Designing a minibinder against a mycobacterial acyl-CoA dehydrogenase/oxidase N-terminal domain-containing protein

Target sequence, possibly a single domain of the protein: MKTLMDDEERVIVETAAAFAEKRLAPHALEWDATHHFPVEVMREAAELGMAAIYCREDAGGSGLRRLDGVRIFEQLAIADPVIAAYLSIHNMCAWMIDSYGTEEQRKTWVPQLAPMTAVASYCLTEPGAGSDASALSTRAVRSGPDRTQITCSTASSSSSPAPGSRTCMW

Starting binder, 68 residues: MDEEDEEVRREVIKSLEEEAKKYGYKIEVYYNDEDNSEAFILRDKNGRPVRIYLFMIGFPFIVIIYRR

A model of the two together, with the target as the first chain:
């Protein structure tokens, strides 16, 4: 059993490193300079299981541990830290739906988030002086022209920052 | 903190300690009570960041920054 866990981690790291070197690194400066969102390349990462890392397999997730996610993002961030951060946000959103959504919600959205046919976004309301654990209060809202995009946002508690202050993580 | 958060912290710190011992680097840990986030910073001998991990406790969210 211990050997299988070591082998699994090795395969995960090698897969992420090869993908990052071949598909992210050659383009990272151009994408950053042009603010390009390379959705086709991100869907390649999704085909390798990197878009719903922590989601349960019955809805199409990879069923992996948070530590496995850290090892994946370490490799991706070497090549392109912006893309790595976005995939981390997409994964967090998918996990929130898988963990806190109803069975209907998870079976509707995780199968679309895992291949990145649906793209998740996250908006963080900047906290005020008395901020709390607002990251634990997350809402998923259908958005976009055909309602296929999910926007996740945090709800501010009392002592929230001034109205109109917002930060989108991607 | 759940068990998975503790595993991540333990294994990342262990990996950073091994790297720090090998190269003479230092590890700093910062915790922000206001947003419940934690940062691990690996610094070289001149105090420059080599790598930064940013975690949100309770969420599988991580940003990793490689710097020189």
């Amino acid at each position: 059993m211990k050997t299988l866990m070591d082998d699994e981690e090795r395969v995960i790291v090698e897969t992420a490193a090869a993908f990052a070197e071949k598909r992210l690194a050659p383009h990272a400066l151009e994408w950053d300079a042009t603010h390009h969102f390379p959705v086709e390349v991100m869907r390649e990462a999704a085909e390798l299981g990197m878009a719903a890392i922590y989601c349960r397999e019955d809805a199409g997730g990879s069923g992996l541990r948070r530590l496995d996610g850290v090892r994946i993002f370490e490799q991706l961030a070497i090549a392109d830290p912006v893309i790595a951060a976005y995939l981390s946000i997409h994964n967090m959103c998918a996990w929130m739906i898988d963990s806190y959504g109803t069975e209907e919600q998870r079976k509707t959205w995780v199968p679309q988030l895992a291949p990145m046919t649906a793209v998740a976004s996250y908006c963080l309301t900047e906290p005020g002086a008395g901020s709390d654990a607002s990251a634990l209060s997350t809402r998923a809202v259908r958005s976009g022209p055909d309602r296929t995009q999910i926007t996740c946002s945090t709800a501010s508690s009392s002592s929230s920052p001034a109205p109109g202050s917002r930060t989108c993580m991607w | 903190m759940d068990e998975e958060d503790e595993e991540v912290r333990r294994e990342v710190i262990k990996s950073l300690e091994e790297e720090a011992k090998k190269y003479g680097y230092k590890i700093e840990v910062y915790y922000n009570d206001e947003d419940n986030s934690e940062a691990f910073i690996l610094r070289d001998k001149n105090g420059r960041p080599v790598r930064i991990y940013l975690f949100m406790i309770g969420f599988p969210f991580i940003v990793i920054i490689y710097r020189r």

The site was mostly helical. Target Arg65, Arg66 and Leu67 faced the binder's first helix, while target Val70, Phe73, Glu74, Ile78, Ser88, Ile89, Met92 and Trp95 met its third and fourth strands and the loop joining them. All structures and binding effects described here were computed, and none was measured. Each trial was built on, and compared with, the best design so far, called the parent. Substitutions always refer to the binder.

Trial 1 changed Asp33 to Pro and was predicted to boost binding. Neither side chain held a contact with the target, although binder Val8 now reached target Val70 and binder Pro60 reached target Met92. Proline may have helped indirectly by stiffening the loop it sat in. This design became the parent.

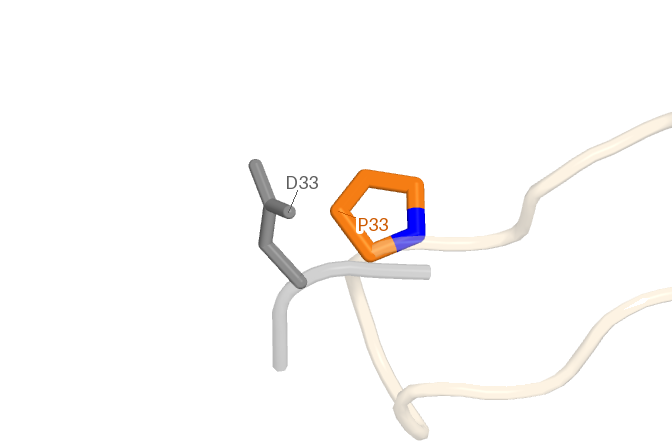
Asp33 to Pro, with the old side chain gray and the new one orange; target residues, blue in other close-ups, are too distant to appear. Here and below, any dashes link polar atoms that lie close in one sampled model; the description keeps to bonds found in a majority of the models.

In trial 2, Glu4 to Gln with Tyr66 to Ile left predicted affinity about the same, and the parent stayed. In the first helix, Gln4 gave up a salt bridge to target Arg66 but kept the hydrogen bond to its backbone and added contact with target Arg65. On the fourth strand, Ile66 lost the tyrosine's hydrogen bond to the target Glu74 backbone and its contact with target Ala77, which binder Ile64 picked up.

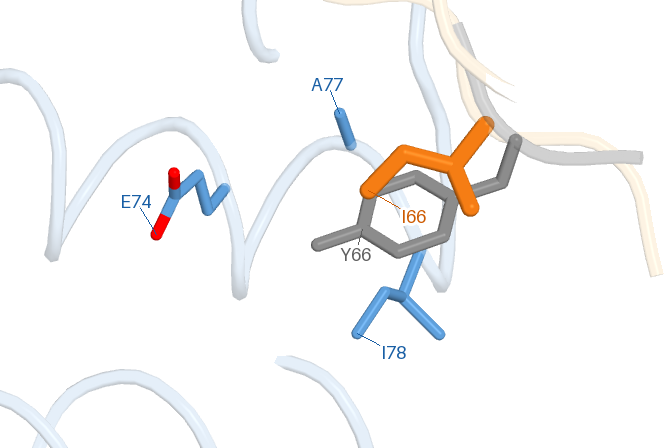
Tyr66 to Ile, beside target Glu74, Ala77 and Ile78.

Trial 3 combined Glu4 to Gln, Asn46 to Lys and Phe61 to Leu, and predicted affinity fell sharply. The binder moved on the target. On the fourth strand, Phe61 had lain against target Ser88, Ile89 and Met92, whereas leucine reached only Ile89. The salt bridges from binder positions 4 and 7 also disappeared. Loop position 46 stayed clear of the target throughout.

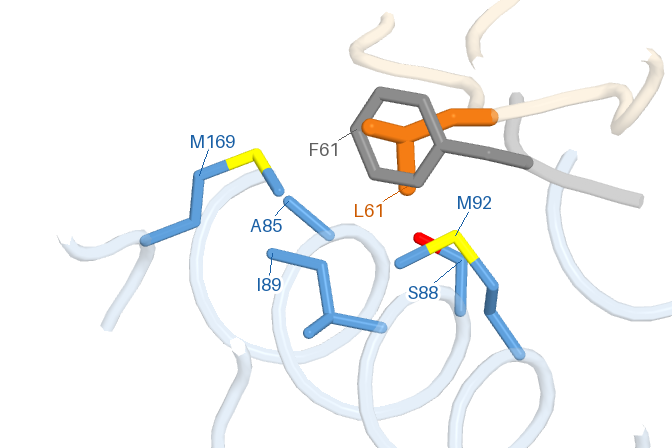
Phe61 to Leu, among target Ala85, Ser88, Ile89, Met92 and Met169.

Trial 4 made Phe61 to Leu alone, with essentially no computed effect, and it was not kept. This time leucine preserved the ring's contacts and added target Met169. An aliphatic side chain could evidently serve here, so the previous loss more likely came from Lys46 or from the combination.

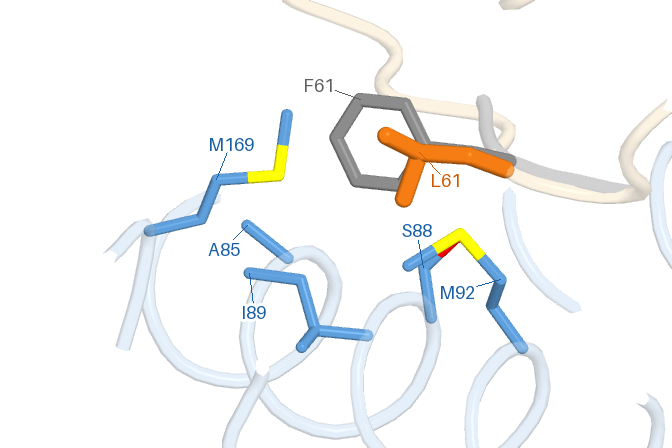
Phe61 to Leu as a single substitution, with target Ser88, Ile89, Met92 and Met169.

Ile62 to Asn, in trial 5, was computed to be roughly neutral and left the parent in place. This fourth-strand residue lost contact with target Phe73 but retained target Val70 and its own backbone hydrogen bond to target Ser88. A new hydrogen bond to target Tyr54 may have offset the lost hydrophobic contact.

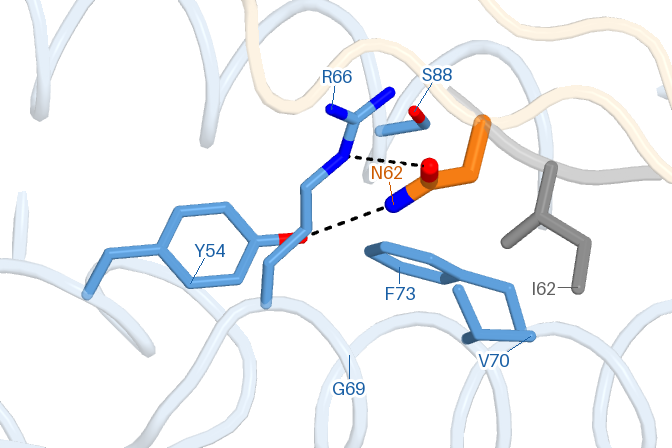
Ile62 to Asn, near target Tyr54, Val70, Phe73 and Ser88.

Trial 6 paired Glu11 to Tyr with Phe59 to Lys and was computed to be favorable. Glu11, in the first helix, had touched only target Leu67. Tyrosine spread across target Leu67, Val70 and Glu74 and hydrogen-bonded to the glutamate, a good match for a surface that is partly greasy and partly acidic. In the loop, Lys59 lay against target Trp95, where phenylalanine had met target Met92, Met96 and Ala133. Binder Glu4 lost its salt bridge. The tyrosine looked the likelier contributor, but neither substitution was tested alone. Both were carried forward.

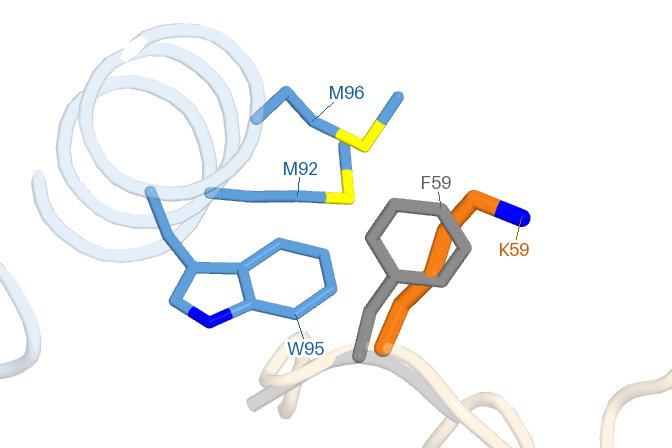
Phe59 to Lys, with target Met92, Trp95 and Met96 and the old binder overlaid on the new pose.

With Asp35 to Tyr and Tyr66 to Ile in trial 7, predicted affinity fell. Loop position 35 was out of the target's reach either way. Ile66 held only target Ile78, losing Ala77 and all contact with Glu74. It had still touched that glutamate in trial 2, which might explain the difference, though an indirect effect of Tyr35 was also possible.

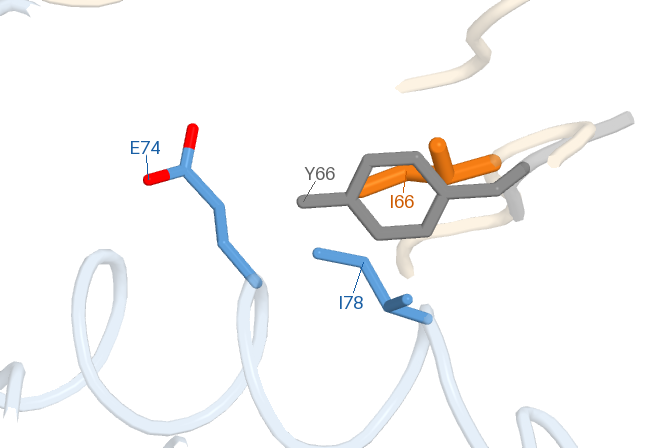
Tyr66 to Ile, with target Glu74 and Ile78 and the old binder overlaid on the new pose.

Trial 8 tested Glu4 to Gln by itself, and predicted binding hardly moved, so the parent stood. Glutamine kept the hydrogen bond to the target Arg66 backbone and also leaned on target Arg65. The negative charge seemed dispensable, as one might expect with its salt bridge already gone.

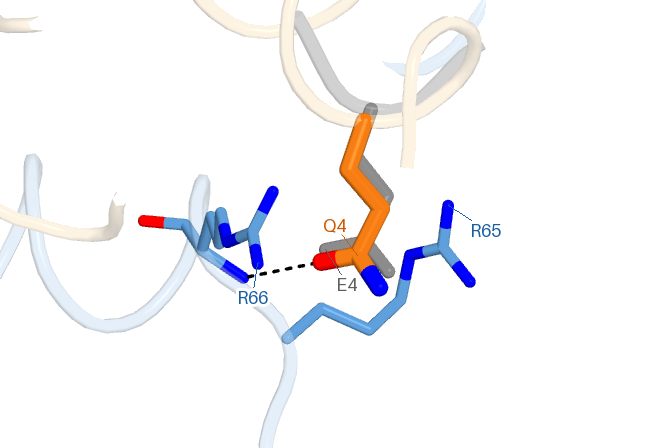
Glu4 to Gln, next to target Arg65 and Arg66.

Trial 9 introduced Tyr11 to Arg, Lys59 to Tyr and Ile62 to Pro, which together were predicted to diminish binding greatly. Arg11 lost target Val70 and Glu74 and brought a positive charge near target Arg71. Pro62 only grazed target Phe73 and Ser88, and the backbone hydrogen bond was gone, consistent with proline's lack of an amide hydrogen. Tyr59 kept target Trp95 and added Ala133, but the binder as a whole was displaced.

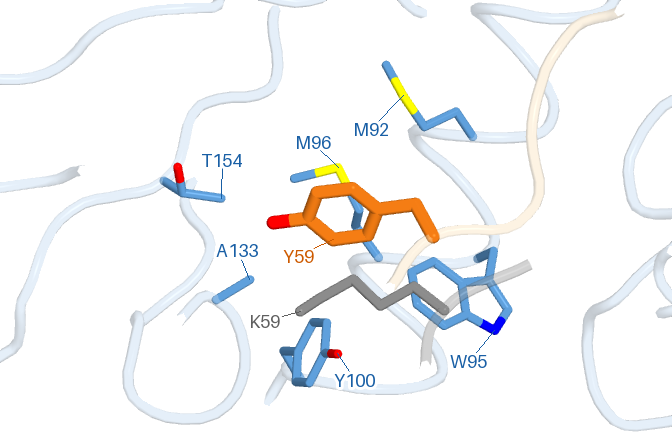
Lys59 to Tyr, near target Met92, Trp95, Met96 and Ala133.

Asp5 to Gln, Arg10 to Trp and Met56 to Trp, in trial 10, were computed to be strongly unfavorable. In the first helix, Gln5 reduced a salt bridge with target Arg66 to a neutral hydrogen bond, while position 10 remained off the interface. On the third strand, Trp56 merely brushed target Gly130, as methionine had brushed target Met92. The lost charge pair was a plausible cause, although either bulky tryptophan could have strained the binder.

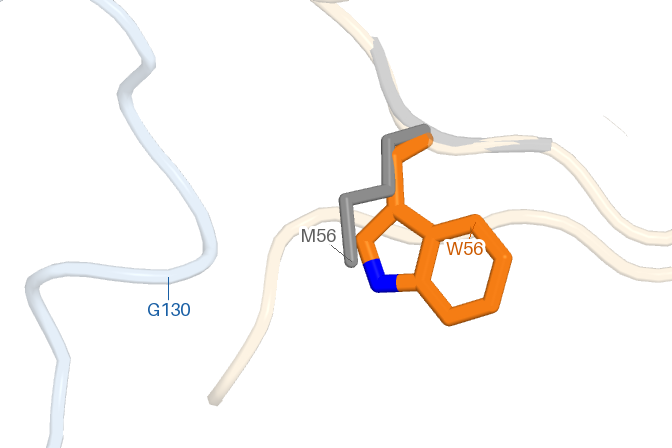
Met56 to Trp, with target Gly130 and the old binder overlaid on the new pose.

Trial 11 brought together Tyr11 to Arg, Phe61 to Trp and Val63 to Asn, and predicted affinity dropped steeply. Arg11 found a salt bridge with target Glu9, but it abandoned the tyrosine's contacts and again approached target Arg71. Binder Glu7 lost its hold on target Arg65 and Leu67. Trp61 kept the phenylalanine's contacts and added target Met169, and position 63 on the same strand stayed marginal. Arginine at 11 was thus a recurring suspect, though never isolated.

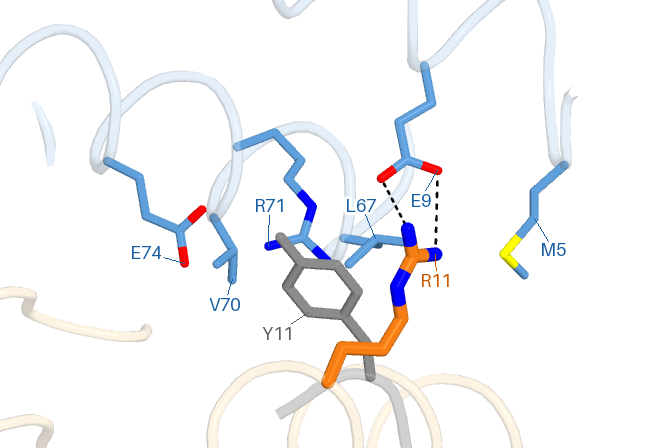
Tyr11 to Arg, with target Glu9, Leu67, Val70, Arg71 and Glu74.

In trial 12, Glu4 to Gln, Val12 to Ile and Phe61 to Tyr were predicted to boost binding. Tyr61 retained target Ser88, Ile89 and Met92, and its backbone now hydrogen-bonded to target Arg66. Binder Phe55 also closed against that arginine, and binder Pro60 regained target Met92. Gln4 behaved as in trial 8, and Ile12, in the first helix, did not engage the target. Tighter seating around the arginine may explain the gain, but no single substitution could be credited. All three entered the parent.

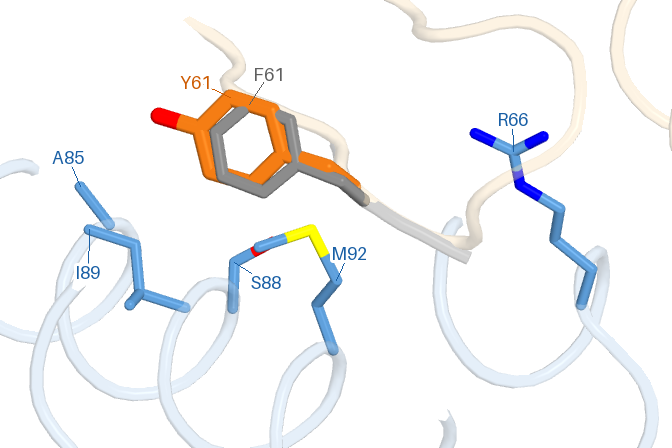
Phe61 to Tyr, with target Arg66, Ser88, Ile89 and Met92.

Trial 13 changed Lys59 to Glu and Pro60 to Phe, at a large cost in predicted affinity. In this parent, Lys59 lay along target Met92 and Met96 and bonded through its backbone to target Arg66. Glutamate kept only glancing contacts. Phe60 held target Tyr54 and Arg66 but lost the proline's contacts with target Met92 and Trp95. The loop probably needed proline's shape, a longer nonpolar stem at 59, or both.

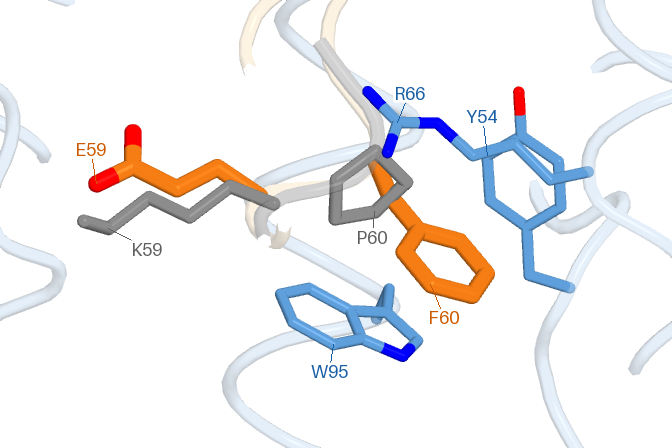
Lys59 to Glu and Pro60 to Phe, with target Tyr54, Arg66 and Trp95 and the old binder overlaid on the new pose.

For trial 14, Tyr53 to Arg with Met56 to Asn was computed to be highly unfavorable. On the third strand, Arg53 formed a salt bridge with target Glu74 in place of the tyrosine's hydrogen bond and close packing. Asn56 preserved a backbone hydrogen bond to target Arg66, but binder Tyr66 lost its bond to the target Glu74 backbone. Opposite charges alone were apparently not enough, and asparagine may also have weakened the strand.

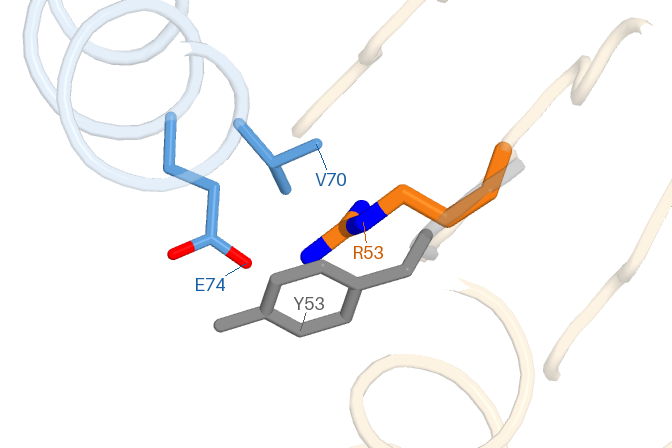
Tyr53 to Arg, beside target Val70 and Glu74.

Trial 15, Glu7 to Ser with Ile62 to Leu, was predicted to diminish binding severely. Ser7, short and uncharged, lost the first helix's salt bridge to target Arg65 and scarcely reached target Leu67. Leu62 reproduced the isoleucine's contacts, which made the serine the more obvious suspect. Binder Tyr61 also slipped off target Ser88, and binder Tyr66 again lost its hydrogen bond.

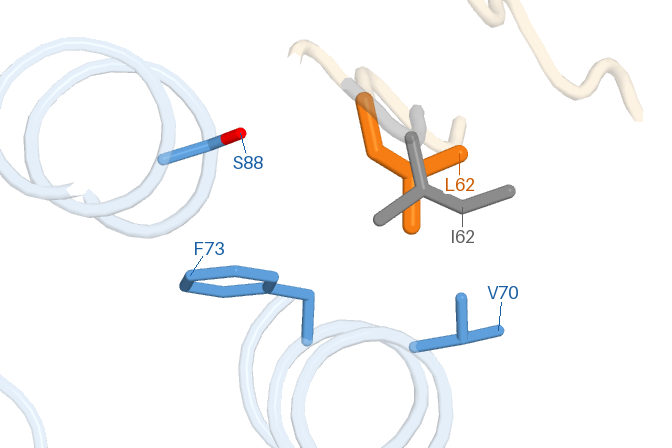
Ile62 to Leu, with target Val70, Phe73 and Ser88.

After Asp5 to Thr and Ile64 to Met in trial 16, predicted affinity fell a long way. Met64, on the fourth strand, met target Phe73 and Glu74 just as isoleucine had. Thr5 offered target Arg66 only a neutral hydrogen bond, binder Phe55 left that arginine, and the binder Tyr66 hydrogen bond broke. Taken with trial 10, this suggested that the charge at position 5 mattered.

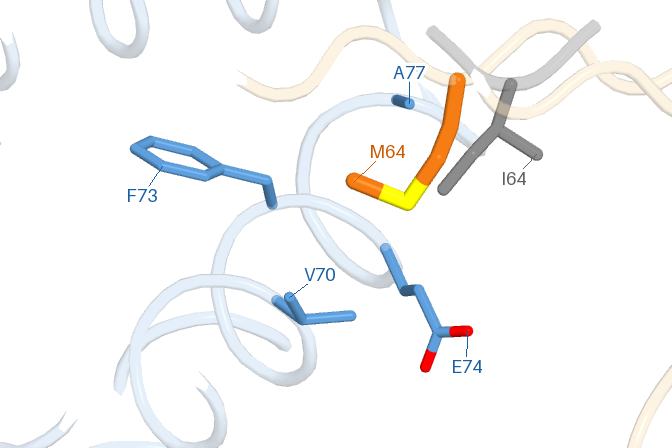
Ile64 to Met, near target Val70, Phe73, Glu74 and Ala77.

Trial 17 made Met56 to Tyr and Lys59 to Met, with no appreciable change in predicted binding, and the parent was retained. Both positions kept their backbone hydrogen bonds to target Arg66. Met59 stayed on target Met92 and exchanged Met96 for Trp95, so a positive charge did not seem essential there.

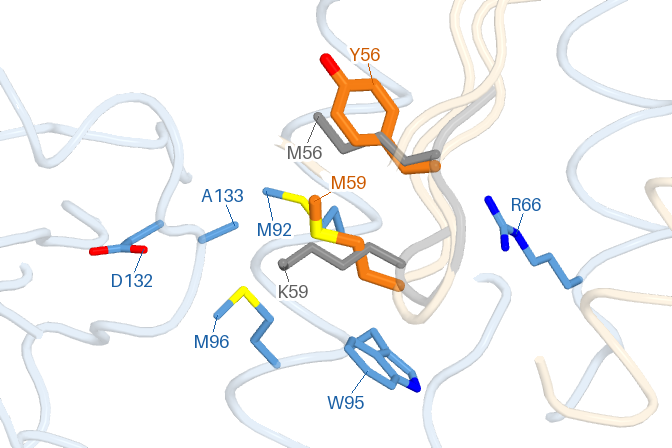
Met56 to Tyr and Lys59 to Met, with target Arg66, Met92, Trp95 and Met96.

Gln4 to Asn, Glu7 to Lys and Tyr66 to His, in trial 18, were computed to be unfavorable. The shorter Asn4 no longer engaged the target, and Lys7 replaced the salt bridge to target Arg65 with a like-charge approach. His66 kept the backbone-directed hydrogen bond to target Glu74 and the contacts with target Ala77 and Ile78, though it packed less against the glutamate. The helix substitutions seemed the likelier cause.

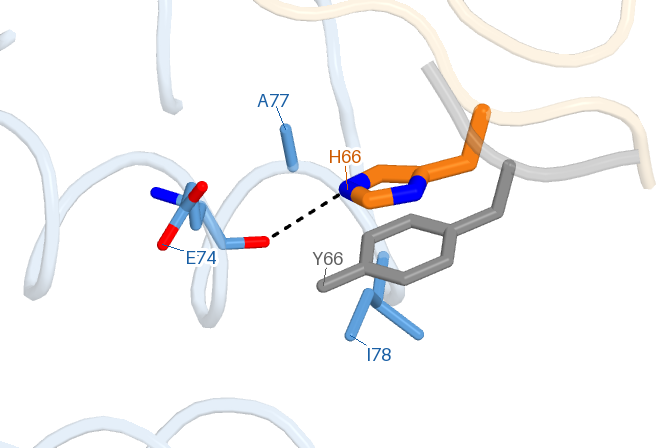
Tyr66 to His, beside target Glu74, Ala77 and Ile78.

Trial 19 combined Tyr11 to Trp, Tyr66 to Asp and Arg68 to Met and was predicted to diminish binding greatly. Trp11 covered target Met1, Leu67 and Val70 but let go of Glu74. Asp66 lost that glutamate too and only skimmed target Ala77 and Ile78, a poor setting for a small acid. At the binder's C terminus, Met68 lost the arginine's contact with target Pro81. Binder Tyr53 also packed less closely, so the grip around target Glu74 loosened from several sides.

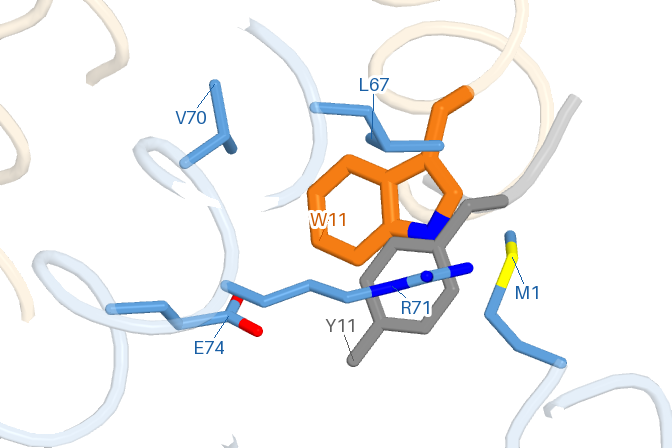
Tyr11 to Trp, with target Met1, Leu67, Val70, Arg71 and Glu74.

The best design was that of trial 12, carrying Glu4 to Gln, Glu11 to Tyr, Val12 to Ile, Asp33 to Pro, Phe59 to Lys and Phe61 to Tyr. Its predicted binding was far better than the starting binder's, and its interface was modelled with confidence.

Final binder: MDEQDEEVRRYIIKSLEEEAKKYGYKIEVYYNPEDNSEAFILRDKNGRPVRIYLFMIGKPYIVIIYRR

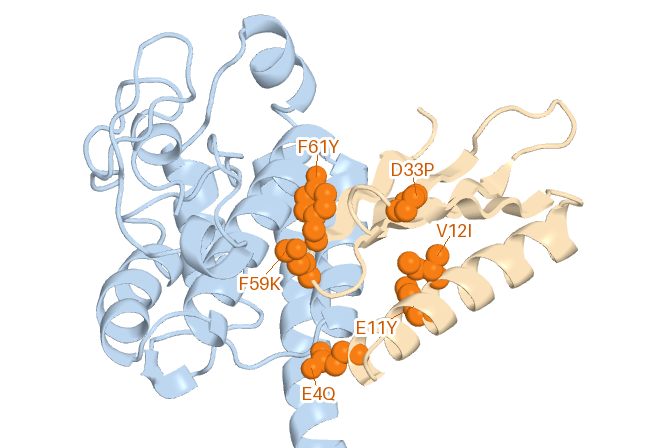
The final complex, with the target pale blue, the binder pale orange and side chains that differ from the start as orange spheres.

On this target, the predictions favor acids at binder positions 5 and 7, facing target Arg66 and Arg65, with glutamine or glutamate at 4 reaching the Arg66 backbone. Around target Glu74 they favor tyrosines at binder 11, 53 and 66, which combine packing with hydrogen bonds. Over target Met92 and Trp95 they favor Pro60 beside a lysine or methionine at 59, with the nearby binder backbone bonding to target Arg66. Position 61 suits a ring or leucine against target Ile89 and Met92, with tyrosine in the best design. Isoleucines at 62 and 64 cover target Val70 and Phe73, although asparagine was tolerated at 62. Away from the interface, proline at 33 is favored.

The predictions argue against removing the acids at 5 and 7, placing arginine at 11 or 53, putting acids at 59 or 66, and swapping out proline at 60 or introducing it at 62. These warnings all come from combined substitutions, so the blame on any one remains an inference.